An antibody Fv against an ArsR-type helix-turn-helix protein

The surface covered by this antibody is largely helical, with nonpolar patches lying among charged and amide side chains. It belongs to an HTH arsR-type domain-containing protein from the TACK group of archaea. All structures here are computed, and every binding outcome is a prediction from a modeled interface rather than a measurement.

Target sequence: MIEQINQIIKSLRECDRKIISFIYANGGQVYEKDIRNQLDEPRTTVWRTIKRLEEKGIITVRKEGNQNVIVLIVNHND

Starting Fv: VH: QVQLVQSGAEVKKPGASVKVSCRASGYIFTNVTESWVRQAPGQGLEWMGWISLDDGKTDYSQKLQGRVTMTTDTSTNTVYMELRTLQSDDTAVYYCARSFHFADFGFKPFAFGVWGQGTTVTVSS VL: DVVMTQSPLSLPVTLGQPASISCRSSQSALSSNGRSYVNWFQQGPGQSPRRLIYKASFRFSGVPDRFSGSGSGTDFTLKISRVEAEDVGVYYCMQVLGDRVTFGGGTKVEIK

Numbering is sequential along each chain, not by an antibody scheme. Binder residues are marked heavy or light, and unmarked residues are the target's. At the start, heavy CDR-H1 lies against Ser21 and Tyr24, heavy Phe100 packs on Lys18, Ser21, Phe22 and Leu39, and the light chain meets Asn26 and the stretch from Tyr31 to Asp40.

The first step combines heavy Y27H and heavy F110L. Heavy Tyr27 grazes Ile2, Asn6 and Tyr24, while heavy Phe110 packs on Gln38. Introducing the pair leaves predicted affinity about unchanged, and neither is kept. The histidine packs on Ile5, Val74 and Asn75 and forms hydrogen bonds involving backbone atoms with Tyr24 and Val74, but the leucine only brushes Gln38 and Leu39. A gain and a loss may cancel.

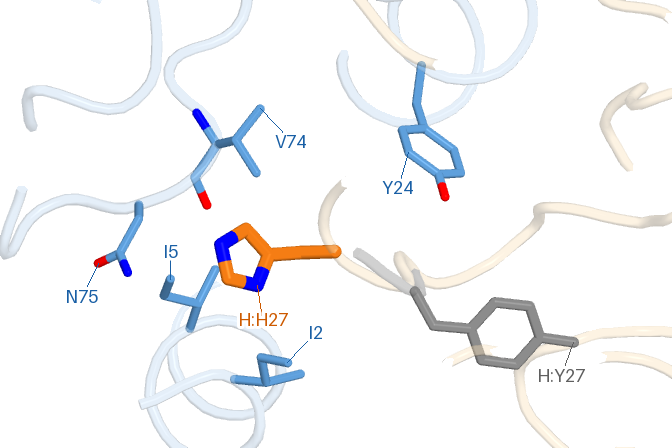
Heavy Y27H near Ile5, Tyr24, Val74 and Asn75, with the old side chain gray, the new one orange and the target's residues blue. Only one of the repeated predictions is pictured each time, with dashes for its possible hydrogen bonds; the text goes by what most predictions agree on, which may be fewer bonds.

Next come heavy I28V, at a residue packed on Tyr24, and light F60Y, at one that skims Asn26 and Gln38. Little effect on affinity is expected, and the starting design stands. The shorter valine loosens its contact with Tyr24 while the tyrosine settles on Gln38, possibly an even trade.

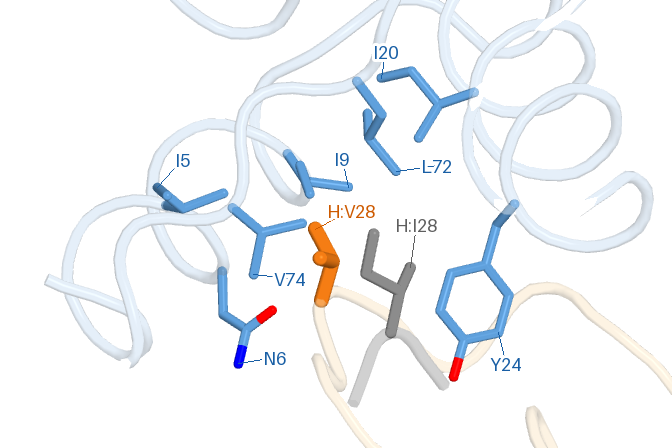
Heavy I28V with Asn6, Ile9 and Tyr24.

Heavy G26Y and heavy V32I both fall in CDR-H1, where the glycine hardly reaches Ile2 and His76 and the valine rests on Tyr24. The binder bearing them is predicted to outperform the running best by a wide margin, and both are carried forward. Heavy Tyr26 packs on Ile2, Tyr24, Leu72 and Val74, and its backbone hydrogen-bonds to Tyr24. Heavy Ile32 adds Ser21, heavy Phe29 engages Asn6, and heavy Asp104 pairs with Lys18. Burial of nonpolar surface is a likely explanation, though this step cannot divide the credit.

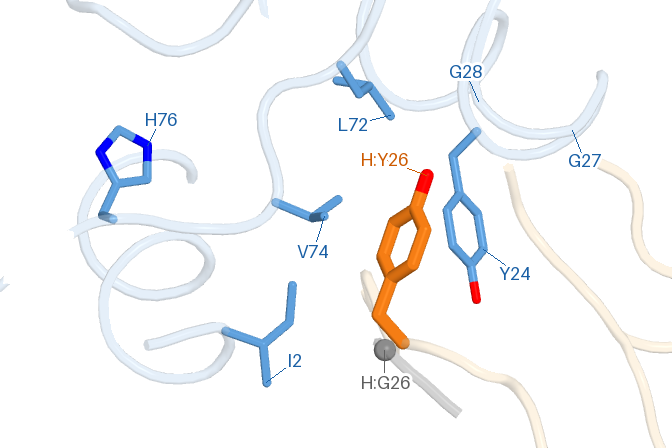
Heavy G26Y among Ile2, Tyr24, Leu72 and Val74.

The following step pairs heavy Y26G, which removes that ring, with heavy T30E, at a threonine packed on Ile9 and Arg17. Together they appear detrimental to modeled binding and are dropped. The glutamate forms a salt bridge with Arg17, but the glycine merely grazes Asn75. An exposed ion pair probably cannot repay the lost packing.

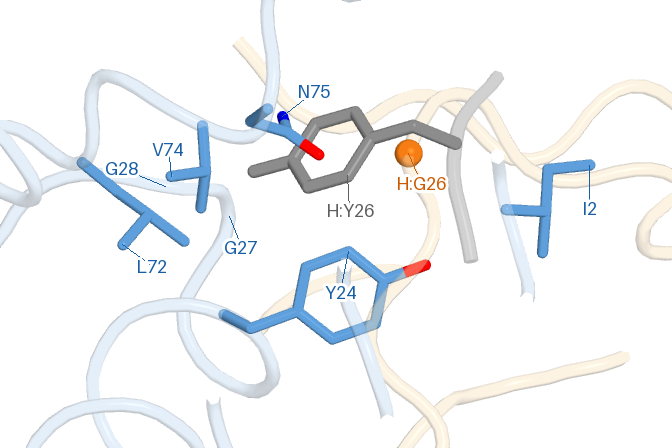
Heavy Y26G beside Ile2, Tyr24, Leu72 and Val74.

Heavy F29I alters a residue that packs and hydrogen-bonds at Asn6, and light Y54K a framework residue lying on Asn37 and Gln38. Introducing both sharply decreases predicted affinity, and they are discarded. The variant cannot be placed reliably on the target, so its contacts offer no explanation. Either lost ring could matter.

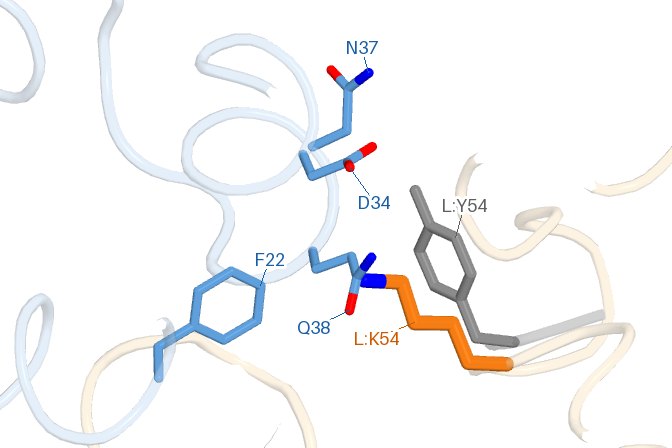
Light Y54K, laid onto the earlier design's pose, near Asp34, Asn37 and Gln38.

Heavy G113P changes a CDR-H3 glycine in faint contact with Ala25. The predicted effect on affinity is strongly detrimental, so the glycine stays. Proline packs on Ala25 and Asn26, but light Arg51 loses its hydrogen bond to Asn26. A rigid ring with no backbone NH may fit poorly where the two backbones approach.

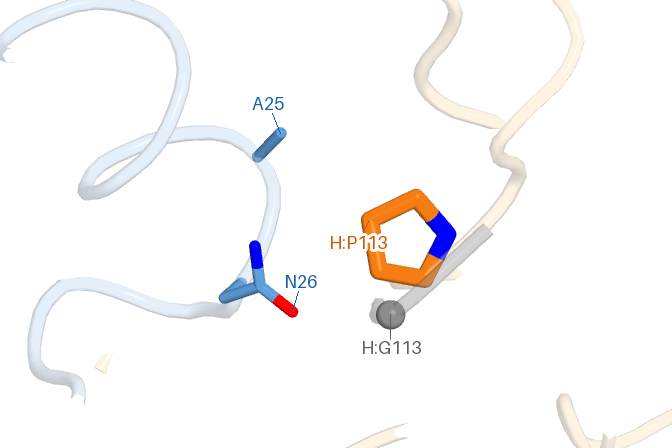
Heavy G113P next to Ala25 and Asn26.

Light S61R replaces a serine that packs on the target's Tyr31 and hydrogen-bonds to Asp34. The binder bearing it is expected to perform much like the running best, which is retained. Arginine bonds to Gln29 and forms a salt bridge with Glu64, but it gives up Asp34 and approaches the like charge of Arg62. These effects plausibly balance.

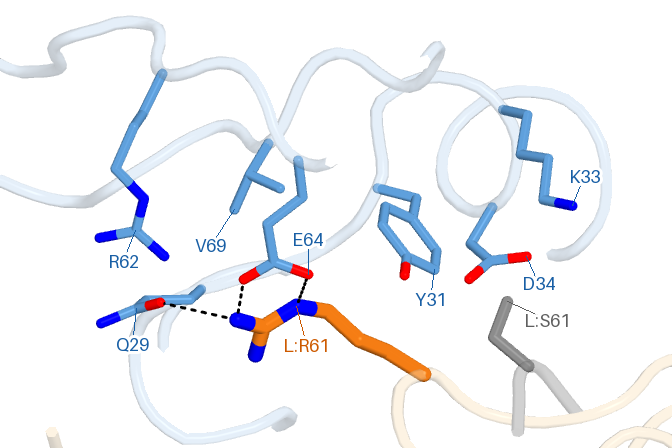
Light S61R with Gln29, Tyr31, Asp34, Arg62 and Glu64.

Light R35T and light Y54L act on the salt bridge to Asp40 and the packing on Asn37 and Gln38, respectively. The combination appears unfavorable to computed binding and is set aside. Threonine makes no lasting contact, and leucine scarcely reaches Gln38. Either loss could be responsible.

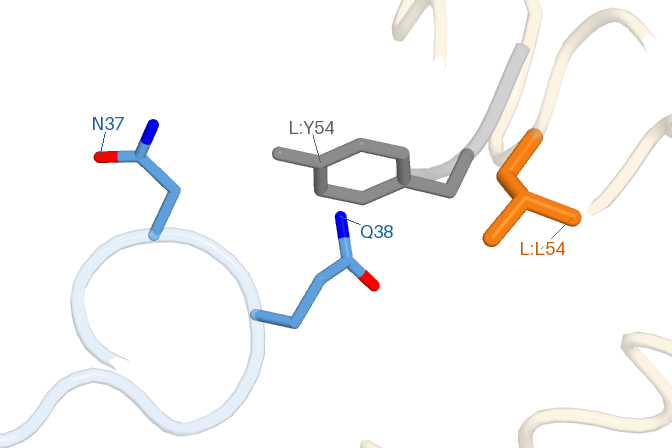
Light Y54L beside Asn37 and Gln38.

In the running best, light Phe60 packs on Gln38, and the next mutation is light F60S. Introducing it greatly lowers predicted affinity, so the phenylalanine remains. Serine has no stable target contact, while the light Lys55 salt bridge to Asp40 and the light Ser61 bond to Asp34 both vanish. The ring may brace CDR-L2, a role that tyrosine could also have filled earlier.

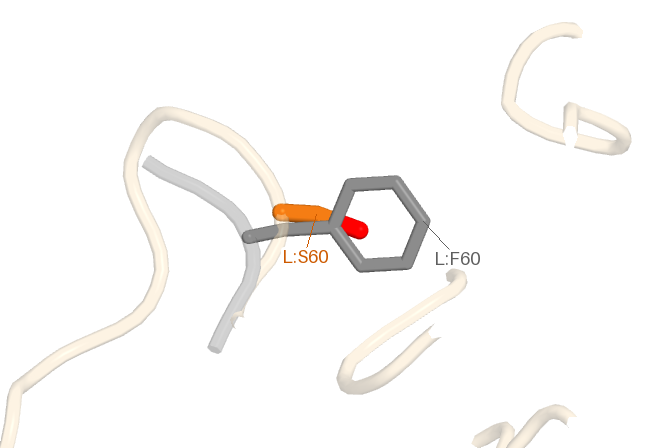
Light F60S, with the old binder laid onto the new pose and no target residue near enough to draw.

Heavy I32Q and heavy F100Q change neighbors on the same target helix. The isoleucine lies on Ser21 and Tyr24, and the phenylalanine on Ser21, Phe22, Ala25 and Leu39. The expected effect on affinity is detrimental, and neither is adopted. Heavy Gln32 hydrogen-bonds to Ser21, but heavy Gln100 keeps only Phe22 and Ala25. Amides seem poor substitutes on this largely nonpolar patch, though their separate costs are unknown.

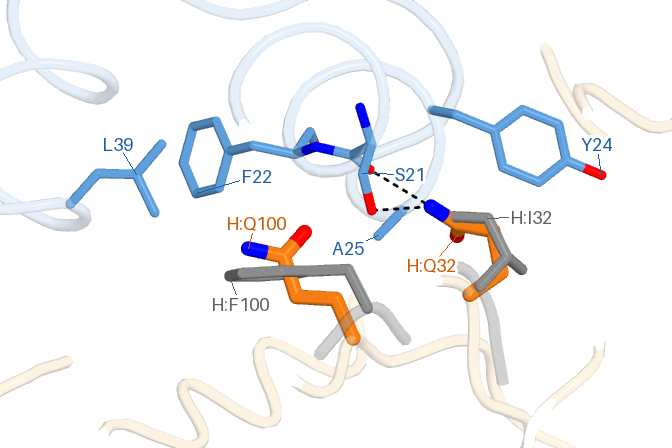
Heavy F100Q and heavy I32Q with Ser21, Phe22, Tyr24, Ala25 and Leu39.

Heavy D104Y replaces the partner of Lys18, and light Y54F removes the hydroxyl from the ring on Asn37 and Gln38. The binder bearing both performs about like the running best in the model and is not kept. Heavy Tyr104 only skims Glu14, while light Phe54 preserves the packing. Neither the salt bridge nor the hydroxyl seems essential.

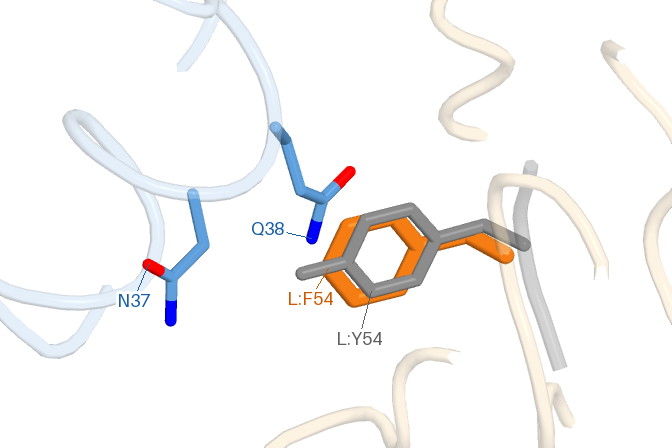
Light Y54F beside Asn37 and Gln38.

Light Y54L now comes alone, again at the ring covering Asn37 and Gln38. It appears detrimental to predicted binding, and tyrosine is retained. Leucine once more only brushes Gln38, and light Lys55 loses its salt bridge to Asp40. Given the tolerance of phenylalanine, a flat aromatic face probably suits these amides better than a branched chain.

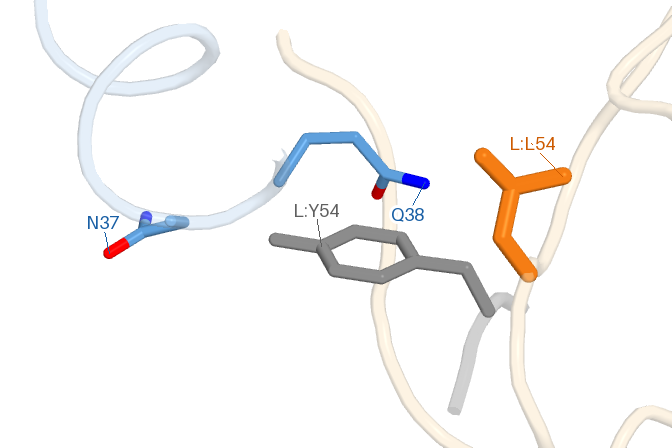
Light Y54L with Asn37 and Gln38.

Heavy Y26D changes the ring on Ile2, Tyr24, Leu72 and Val74, and light K55P a lysine that bonds to the Asn37 backbone and pairs with Asp40. Introducing them reduces predicted affinity severely, and both are rejected. No trustworthy pose emerges. A charge on a nonpolar patch and a proline in CDR-L2 are both plausible causes.

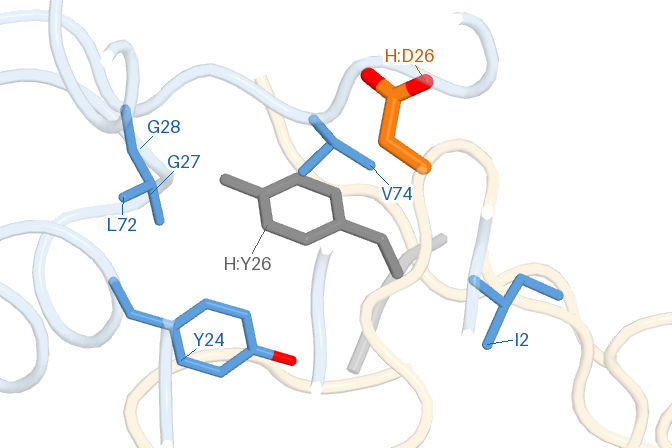
Heavy Y26D near Ile2, Tyr24, Leu72 and Val74.

Heavy F29Y and heavy N31Y return to CDR-H1, where the phenylalanine contacts Asn6 and the asparagine hardly touches Ser21. The predicted effect on affinity is beneficial, and the pair joins the running best. Heavy Tyr29 keeps the Asn6 contacts, while heavy Tyr31 packs on Arg17, Lys18 and Ser21, and heavy Asp104 loses its salt bridge. A ring can lie well along long basic side chains, which may explain the gain, although neither mutation is isolated.

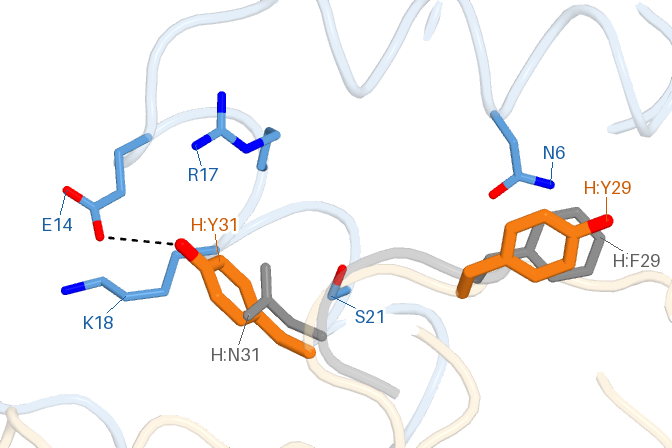
Heavy N31Y and heavy F29Y with Asn6, Arg17, Lys18 and Ser21.

Heavy Y31E exchanges the ring on Arg17, Lys18 and Ser21 for a carboxylate. The binder bearing it is predicted to underperform the running best, so tyrosine stays. Glutamate only grazes Arg17 and Ser21 and forms no salt bridge. Packing seems to count for more here than opposite charge.

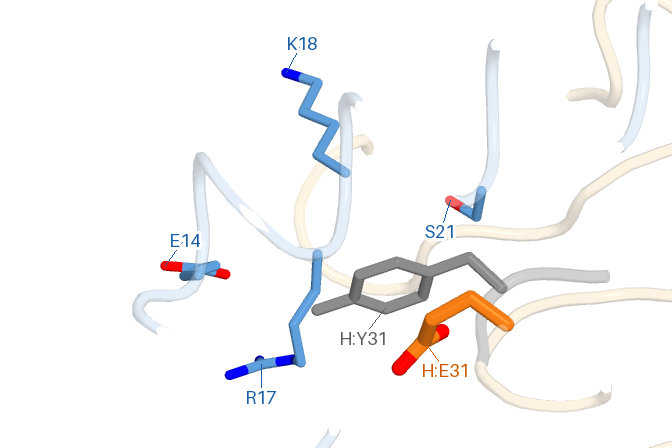
Heavy Y31E near Arg17, Lys18 and Ser21.

Heavy Y26N is a lone mutation of the tyrosine on Ile2, Tyr24, Leu72 and Val74. It appears highly detrimental to modeled binding and is dropped. Asparagine keeps the backbone bond and packs on Tyr24 and Asn75, but leaves Ile2, Leu72 and Val74. Together with the glycine and aspartate variants, this suggests that nonpolar coverage is what matters.

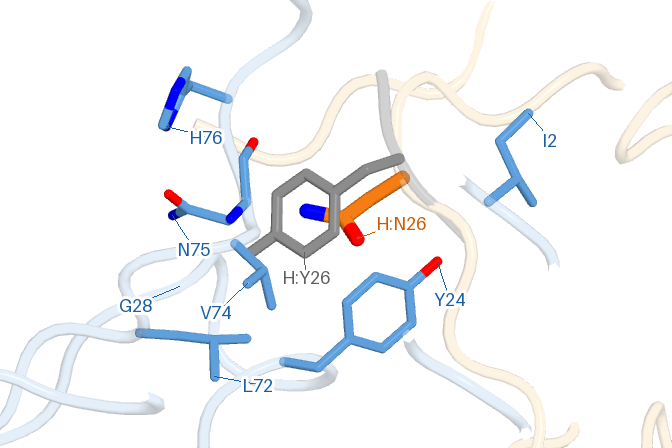
Heavy Y26N among Ile2, Tyr24, Leu72, Val74 and Asn75.

Light S61G removes the side chain of the serine that meets the target's Tyr31 and Asp34. Introducing it increases predicted affinity, and it is carried forward. The glycine backbone hydrogen-bonds to Asp34, and light Tyr54 now packs on and bonds to Asp34 as well. Glycine may let the loop settle closer, though the tolerance of arginine argues against simple crowding.

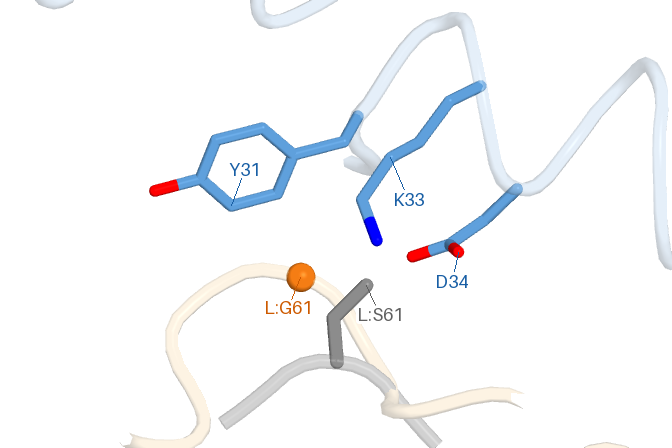
Light S61G with the target's Tyr31, Lys33 and Asp34.

The best design overall carries heavy G26Y, F29Y, N31Y and V32I with light S61G. It is predicted to bind far better than the start, with moderate confidence in the modeled interface.

Final Fv: VH: QVQLVQSGAEVKKPGASVKVSCRASYYIYTYITESWVRQAPGQGLEWMGWISLDDGKTDYSQKLQGRVTMTTDTSTNTVYMELRTLQSDDTAVYYCARSFHFADFGFKPFAFGVWGQGTTVTVSS VL: DVVMTQSPLSLPVTLGQPASISCRSSQSALSSNGRSYVNWFQQGPGQSPRRLIYKASFRFGGVPDRFSGSGSGTDFTLKISRVEAEDVGVYYCMQVLGDRVTFGGGTKVEIK

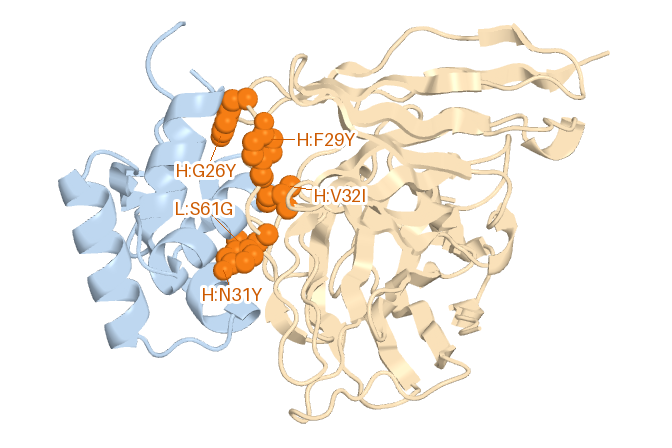
The final complex, with the target pale blue, the binder pale orange and side chains that differ from the start as orange spheres.

For this target, the predictions favor broad aromatic packing. Heavy position 26 wants a large ring over Ile2, Tyr24, Leu72 and Val74, and heavy 31 one along Arg17 and Lys18. Nonpolar residues at heavy 32 and 100 seem to suit the helix around Ser21, though they were tested only together with other mutations. Light 54 and 60 favor aromatics near Gln38, while glycine is preferred at heavy 113 and light 61, where the backbone meets Ala25 and Asp34. Light Arg35 and Lys55 complement Asp40, but their individual worth is untested. The predictions argue against shrinking these rings, placing proline at heavy 113, or trading a packed surface for a charge or an extra hydrogen bond.